Antibody side chains against an archaeal thioredoxin

This site on an archaeal thioredoxin poses a mixed chemical problem. An exposed tryptophan and several aliphatic side chains lie beside a cluster of carboxylates, mostly on loops. A binder has to cover the nonpolar surface without stranding those acidic groups away from water or a polar partner.

Target sequence: MLHLNSSNFYEVLNKYPLVVVDFWAEWCMPCRALEPILESIFKKYAGKAIFAKLNVDDEPEIASRGGITNIPTIIVYGNGKEVERFVGFSPFTIYGLEEALRRLSRW

Starting antibody Fv, VH and VL: VH: QVQLVQSGAEVAKPGTSVKLSCKASGYTGKITGVQWVKQRPGQGLEWIGTIRPVLRKIGYAQKFQGKATLTADKSSKTVYMHLSSLASEDSAVYYCARRGGRGEKRILYWGQGTSVTVSS VL: DIVMTQSHLSMSTSLGDPVSITCKASQDIGIILAWYQQKPGQSPRRLIYSSSKRIIGVPDRFTGSGAGTDFTFTISSVQAEDLAVYYCQQGGNLVQTFGGGTKLEIK

The two are predicted to dock like this:
Amino acid sequence: MLHLNSSNFYEVLNKYPLVVVDFWAEWCMPCRALEPILESIFKKYAGKAIFAKLNVDDEPEIASRGGITNIPTIIVYGNGKEVERFVGFSPFTIYGLEEALRRLSRW
Amino acid sequence: QVQLVQSGAEVAKPGTSVKLSCKASGYTGKITGVQWVKQRPGQGLEWIGTIRPVLRKIGYAQKFQGKATLTADKSSKTVYMHLSSLASEDSAVYYCARRGGRGEKRILYWGQGTSVTVSS
Amino acid sequence: DIVMTQSHLSMSTSLGDPVSITCKASQDIGIILAWYQQKPGQSPRRLIYSSSKRIIGVPDRFTGSGAGTDFTFTISSVQAEDLAVYYCQQGGNLVQTFGGGTKLEIK
Repeated sequence: MLHLNSSNFYEVLNKYPLVVVDFWAEWCMPCRALEPILESIFKKYAGKAIFAKLNVDDEPEIASRGGITNIPTIIVYGNGKEVERFVGFSPFTIYGLEEALRRLSRW
Repeated sequence: QVQLVQSGAEVAKPGTSVKLSCKASGYTGKITGVQWVKQRPGQGLEWIGTIRPVLRKIGYAQKFQGKATLTADKSSKTVYMHLSSLASEDSAVYYCARRGGRGEKRILYWGQGTSVTVSS
Repeated sequence: DIVMTQSHLSMSTSLGDPVSITCKASQDIGIILAWYQQKPGQSPRRLIYSSSKRIIGVPDRFTGSGAGTDFTFTISSVQAEDLAVYYCQQGGNLVQTFGGGTKLEIK
């Protein structure tokens, strides 16, 4: 998965029509548990969606602007704009993300 | 680089309180996380708590719940620790520490420490 | 709170010899573990994060390993300047507990 920072965050969101961003931190155990599940979903959507990560401790300004207060948070961006947001590690996050990707990747 | 400057030494009577400060200088970004650590003379490090203003989260060690209160002033880039109901066991050096940014490879910056002495 | 146990309060070694310091967590913390050095009269210094990742500028002789509950910090060839107390710290979730410390003495 792609690593985002202040130098590439907006570039990536503007370049690709469908981007999934995982907001995480190294101290977040649920974030660590979510990562292999996201890798599995990413493989299903290779060529259709960009999967990326943003470390909220490395990029506090981006995290603050996005209103990130709980991690993990997954935001789906369509054409550079937030279209879905999933908070926390749960089956609803996983199912919601897969459902959003099925709907949004038809194009 | 980031330099953490802590407030000066405190001498206090039992039963009173003190408020310690920790200010980052040379830093223009948001406060990501600041931890506070206690060390009594000749003893080990004790984690007190960590404040993360961006995530609006504060964690305390169970031992320090009700003893320590962490706050932050985002405009001055200053974090405070309030210690209540001081007793002799609260006499220690108190450090603050903050993680560096992305390019700093997870370096942890430490303040110089603030000595608190509780005596009658 | 997670208890971090360093089984040796002190260790004595000779210059040039290897030394290993252990740290045990009361529950699974993955790799969210850091190692610190505190020299006499100084603030602590982080050497290792995420169990095995060396902070930039830390000499190659300092290494860390382990996952789950059992962690090891090794100095491959002890130098005179390594006289210090060494601490582990777990950093999972919102709680960041230290071990009791291990004092390294050099003959």

Every structure and every change in binding described here comes from computation, and none is an experimental observation. Numbering is sequential along each chain, with no antibody scheme applied. Binder residues carry VH or VL, and unprefixed residues belong to the target.

At the start, CDR-H2 lies against W27, I68 and T69, while CDR-H1 covers D57, P60, E61 and S64. Three CDR-H3 arginines, VH R99, VH R102 and VH R106, form salt bridges among E26, D58 and E59, and the light chain reaches W27 and M29. Each mutant is built on and compared with the working design, the best one up to that point.

VL Y49T shortens a framework tyrosine that only grazes E26. Predicted affinity falls sharply, and the mutant has no reliably modelled binding position. So faint a contact cannot explain the loss, though the ring may support the neighbouring loops. The tyrosine stays.

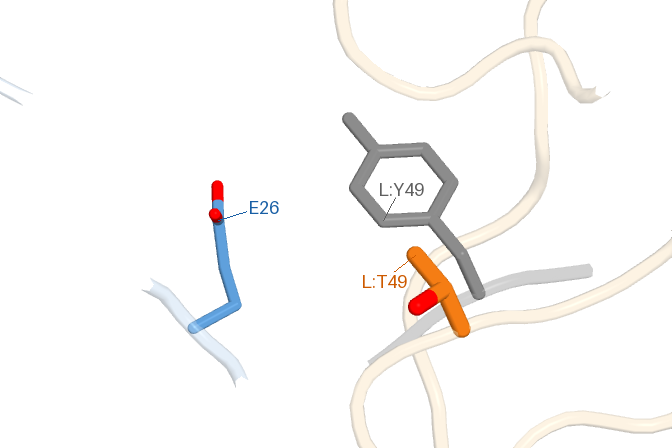
VL Y49T near E26, with the old side chain in gray, the new one in orange and target residues in blue. These views use one predicted model apiece and draw its polar contacts as dashes; the text follows the consensus of the predictions, so the two can differ.

VH L55F replaces a CDR-H2 leucine that rests against W27, I68 and T69. The modelled interface improves, and this becomes the working design. Phenylalanine keeps all three partners and adds V56 and I71, probably because its broad ring fills more of this hydrophobic patch. Nearby, VH K57 trades a hydrogen bond to N70 for packing against W27. VL I32 gains contact with E26 and R32, while VH V54 leaves S64.

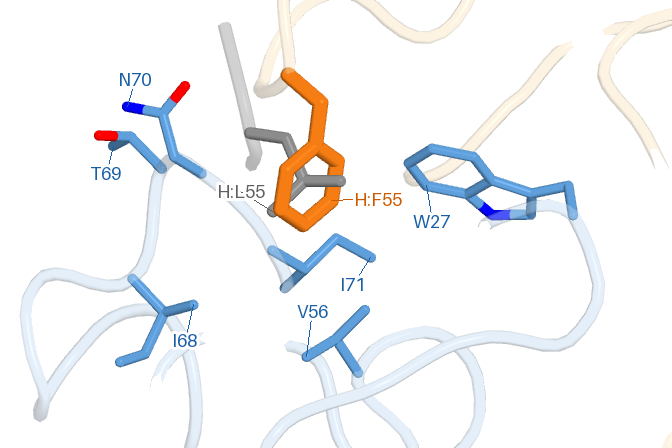
VH L55F among W27, V56, I68, T69, N70 and I71.

In CDR-H1, VH K30Y changes a lysine that touches S64 and hydrogen bonds to E61 through its backbone. The mutant scores far below the working design. Tyrosine lies against P60, E61 and S64, but the hydrogen bond is gone, as is one from the VL G92 backbone to R32. The extra packing probably cannot repay these bonds and the loss of a positive charge near an acidic surface.

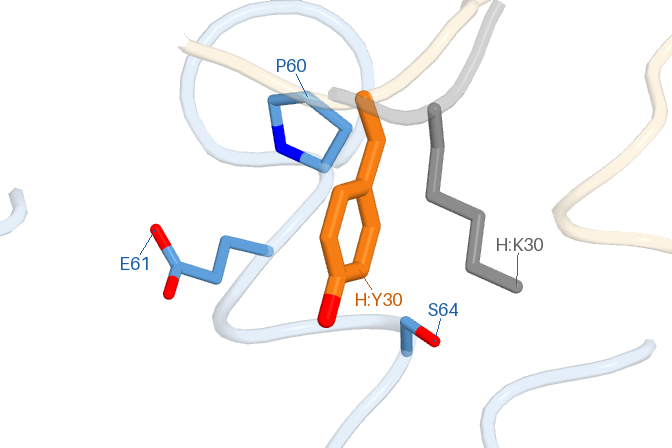
VH K30Y beside P60, E61 and S64.

VH F55I puts a branched aliphatic side chain in place of the ring that spans W27, V56, I68, T69 and I71. The substitution is expected to reduce affinity greatly. Isoleucine reaches only W27, I68 and T69, as leucine did, and the hydrogen bond from VH K57 to N70 returns. Hydrophobicity alone seems insufficient here, since only phenylalanine among the three residues extends to V56 and I71.

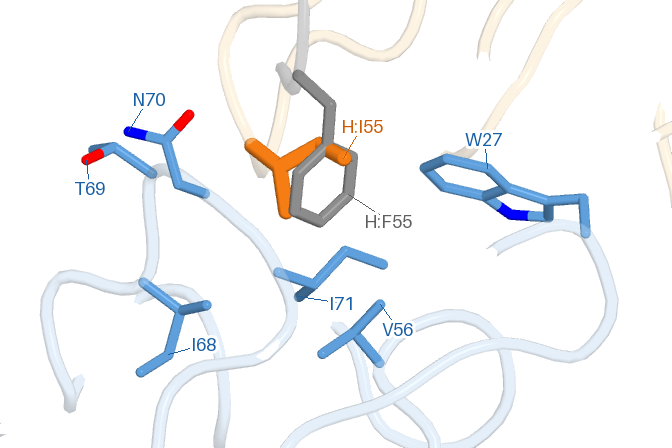
VH F55I with W27, V56, I68, T69, N70 and I71.

VH R99K keeps the charge of a CDR-H3 arginine that, in the working design, lies against D57 and forms salt bridges with both D57 and D58. Predicted affinity falls. Lysine still touches D57 but pairs only with D58, and VH F55 loses I68. A guanidinium group spreads its hydrogen bond donors more widely than a single amine, which probably suits two adjacent carboxylates. Arginine is retained.

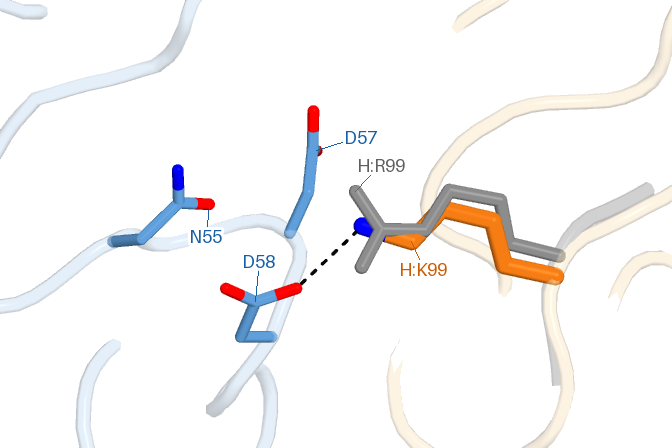
VH R99K near N55, D57 and D58.

VH R52F exchanges a CDR-H2 arginine lying against W27 for an aromatic residue. The modelled interface deteriorates badly. Phenylalanine also meets W27, and nothing changes elsewhere, so the contacts alone do not account for the result. Arginine may offer a cation–π interaction with the indole, or attraction to nearby D57, that a neutral ring cannot supply.

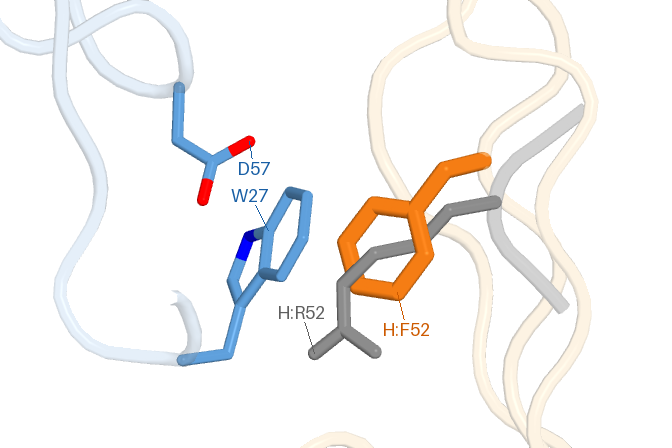
VH R52F beside W27 and D57.

VH R102H alters a CDR-H3 arginine whose only steady partner in the working design is S6. The mutant scores about level, and arginine stays. Histidine just brushes D58, and VH R99 loses its salt bridge to D57. The side chain at VH 102 appears to contribute little. The result also suggests that losing the D57 bridge is not the whole explanation for VH R99K.

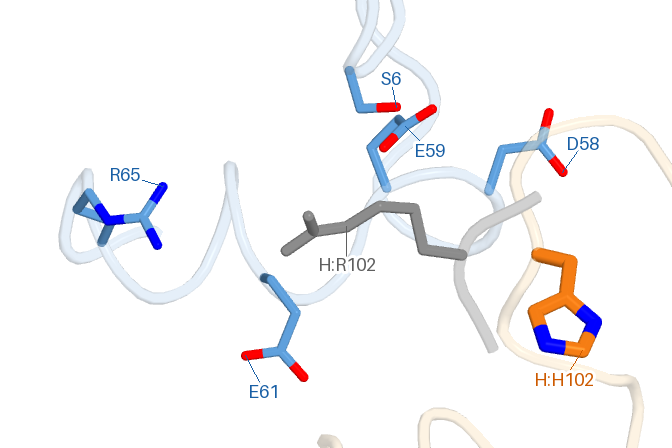
VH R102H with S6, D58, E59, E61 and R65.

VL L94V trims a CDR-L3 leucine that sits against W27. Predicted affinity is essentially unchanged, and the substitution is not kept. Valine scarcely reaches the tryptophan, and the salt bridge from VH R99 to D57 again disappears. This contact with W27 is probably peripheral, so neighbours of the same target residue can differ greatly in importance.

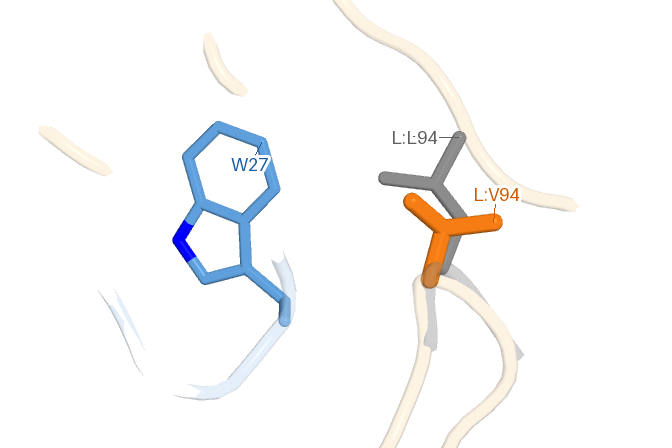
VL L94V next to W27.

VL G92S adds a small side chain to a CDR-L3 glycine whose backbone hydrogen bonds to R32. It is expected to enhance affinity and joins VH L55F in the working design. Serine preserves that bond and adds no new contact, leaving the gain without a direct explanation. It is less flexible than glycine and may help hold the loop in its bound shape.

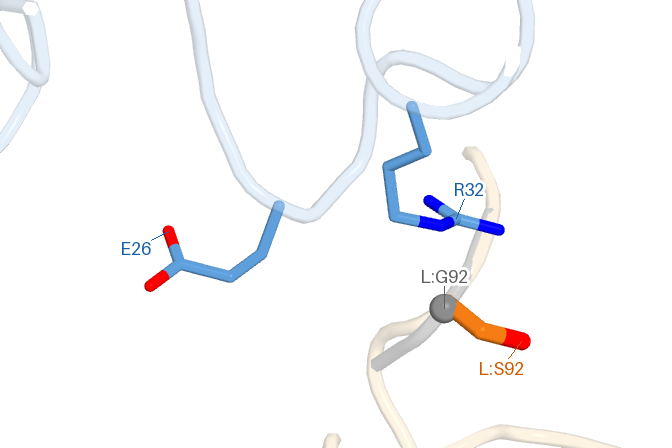
VL G92S near E26 and R32.

VH T32N replaces a CDR-H1 threonine that nestles against D57 and P60. Predicted affinity drops steeply. Asparagine keeps P60 but loses D57, while VH F55 separates from W27 and I71, and VH R102 from S6. VH R99 gains a salt bridge to E26, evidently without making up the difference. The compact, branched threonine probably fits a space where the longer amide disturbs the seating of CDR-H2.

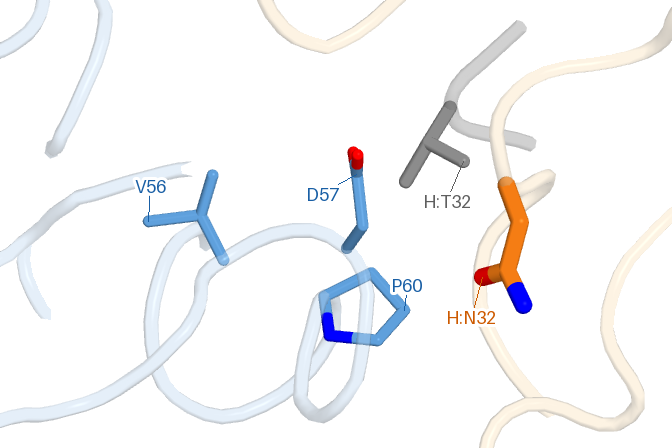
VH T32N with V56, D57 and P60.

VL G91L introduces a bulky side chain at a CDR-L3 glycine that makes only glancing contact with E26 and W27. The modelled interface is neither better nor worse, so glycine remains. Leucine comes no more firmly against either residue. There seems to be room for the added bulk, but little target surface for it to cover.

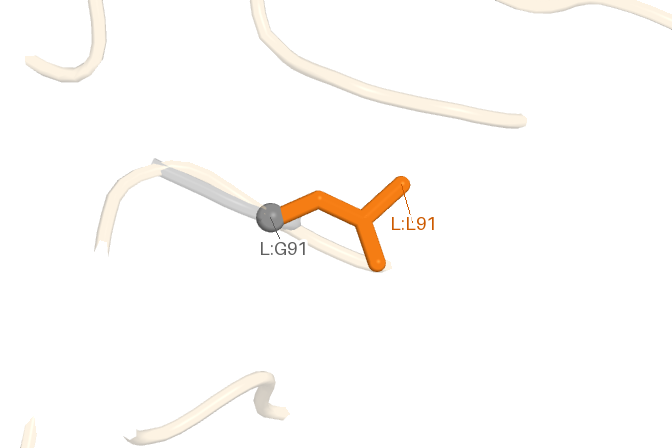
VL G91L, with no target residue close enough to be drawn.

VH R52Q substitutes a neutral polar side chain for the arginine against W27. This mutant scores well below the working design, a large loss. Glutamine still touches W27, and VH R99 picks up a salt bridge to E26. An amide can donate hydrogen bonds, yet it does not stand in for arginine, which points toward a need for the charge or reach of the guanidinium group.

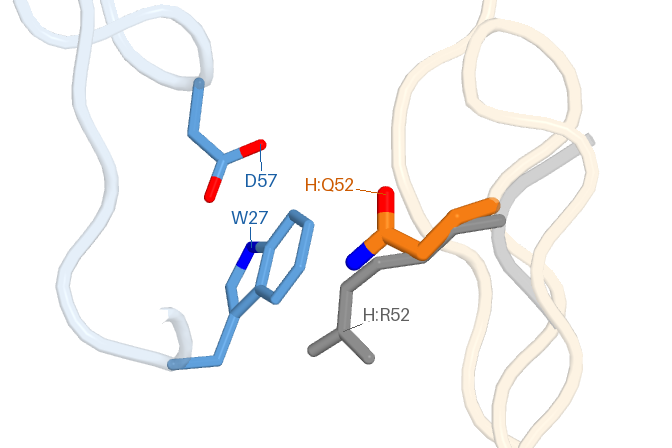
VH R52Q beside W27 and D57.

VH G101T places a side chain on a CDR-H3 glycine that has no consistent contact with the target. Predicted affinity rises, and the substitution is carried forward with VH L55F and VL G92S. Threonine settles against D58 and P60. Its neighbour VH R102 moves from S6 to N5 and D58 and forms a backbone-to-backbone hydrogen bond with D58. The likely benefit is twofold: threonine covers unused surface, and it steadies the loop where the main chains can pair.

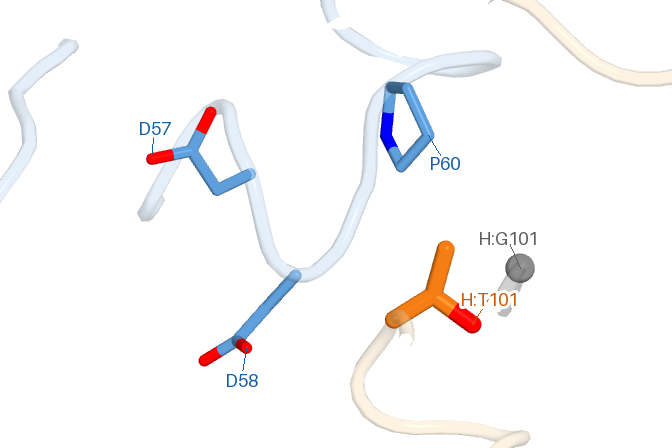
VH G101T with D57, D58 and P60.

VL N93H changes a CDR-L3 asparagine that now rests on M29. The modelled interface deteriorates, and asparagine is kept. Histidine maintains the M29 contact, but over in CDR-H3, VH R102 loses N5 and D58, including the backbone hydrogen bond. The larger ring may shift the whole Fv enough to loosen the other side of the interface.

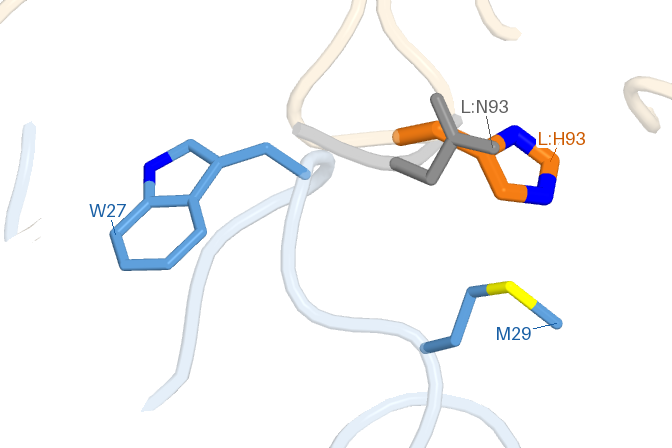
VL N93H near W27 and M29.

VH R52M offers a long, flexible, uncharged side chain in place of the arginine on W27. It is expected to reduce affinity severely. Methionine also lies against W27, while VL N93 loses M29. Aromatic, polar and aliphatic replacements have now all kept the tryptophan contact and all fared much worse. Each lacks the positive guanidinium group, which makes that the most plausible requirement.

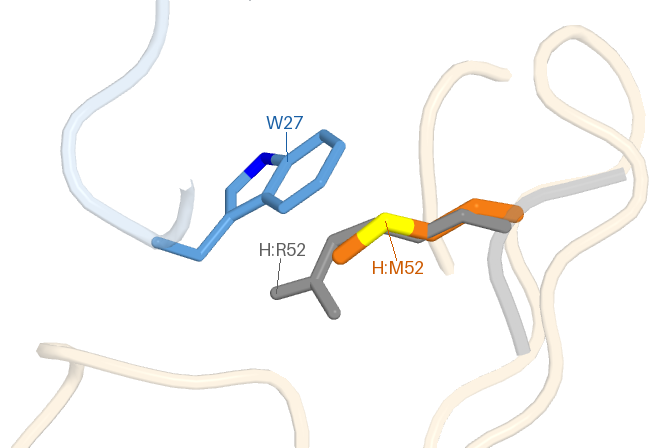
VH R52M against W27.

VH K57F puts a ring at the CDR-H2 lysine that also leans on W27. The mutant scores below the working design. Phenylalanine retains W27, but VL I32 loses R32 and VL N93 loses M29. Lysine's charge may suit this acidic target, or its flexible chain may fit around the indole without displacing the light chain. It stays in the design.

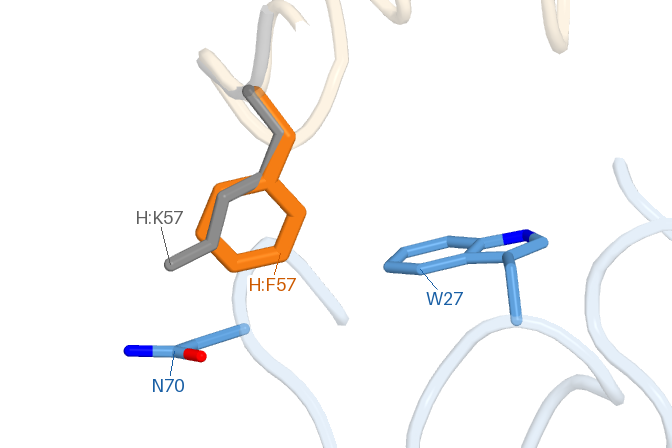
VH K57F with W27 and N70.

VH R102L removes the charge from the arginine that touches N5 and D58 and pairs with the D58 backbone. Predicted affinity holds about steady, and the working design is unchanged. Leucine reproduces all of these contacts, including the hydrogen bond, which needs no particular side chain. Together with the histidine mutant, this suggests that charge is dispensable at this position.

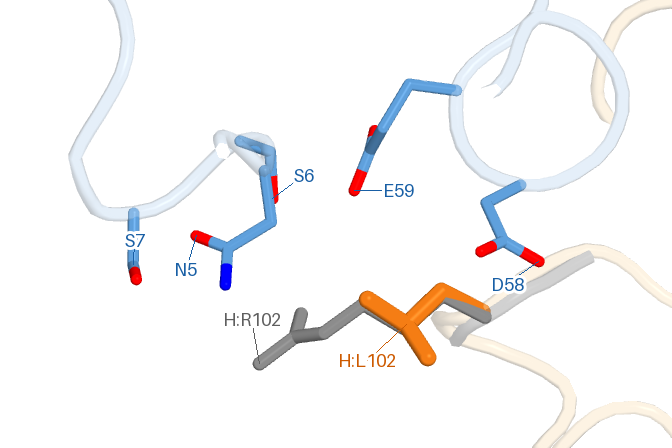
VH R102L with N5, S6, S7, D58 and E59.

VL I32N makes a polar residue of the CDR-L1 isoleucine that contacts E26 and R32. The mutant scores about the same and is not adopted. Asparagine keeps E26 but loses R32, and the backbone hydrogen bond from VH K30 to E61 also goes. These contacts may be minor, in which case that bond alone would not explain the large loss with VH K30Y.

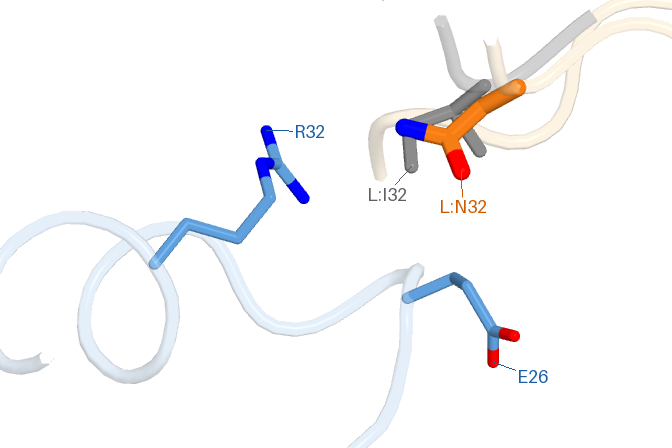
VL I32N between E26 and R32.

The best design overall carries VH L55F/G101T and VL G92S. It scores far above the starting antibody, and its interface is modelled with confidence.

Final sequence: VH: QVQLVQSGAEVAKPGTSVKLSCKASGYTGKITGVQWVKQRPGQGLEWIGTIRPVFRKIGYAQKFQGKATLTADKSSKTVYMHLSSLASEDSAVYYCARRGTRGEKRILYWGQGTSVTVSS VL: DIVMTQSHLSMSTSLGDPVSITCKASQDIGIILAWYQQKPGQSPRRLIYSSSKRIIGVPDRFTGSGAGTDFTFTISSVQAEDLAVYYCQQGSNLVQTFGGGTKLEIK

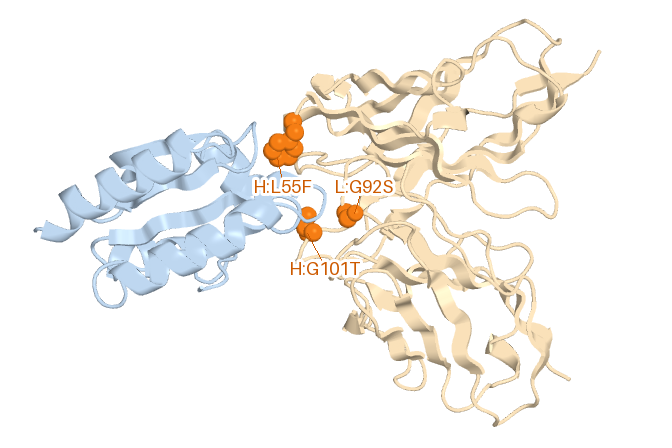
The final complex, with the target in pale blue, the binder in pale orange and side chains that differ from the start as orange spheres.

The predictions favor a binder that covers the nonpolar patch of W27, V56, I68, T69 and I71 with an aromatic ring at VH 55, and flanks W27 with arginine at VH 52 and lysine at VH 57. For the acidic loop they favor arginine at VH 99 and threonines at VH 32 and VH 101, which fit against D57, D58 and P60. VH R106 bridges E26 and D58 in the final model but was never varied. Lysine is preferred to tyrosine at VH 30, and the light chain does best with serine at VL 92, asparagine at VL 93 and the framework tyrosine at VL 49.

VH 102, VL 32, VL 91 and VL 94 tolerate the substitutions tried, with no predicted gain. The predictions argue against neutral residues at VH 52, smaller aliphatic ones at VH 55, lysine at VH 99, asparagine at VH 32, and rings at VH 30, VH 57 or VL 93. Added bulk is favored where it reaches uncovered target surface and leaves the surrounding loops well seated.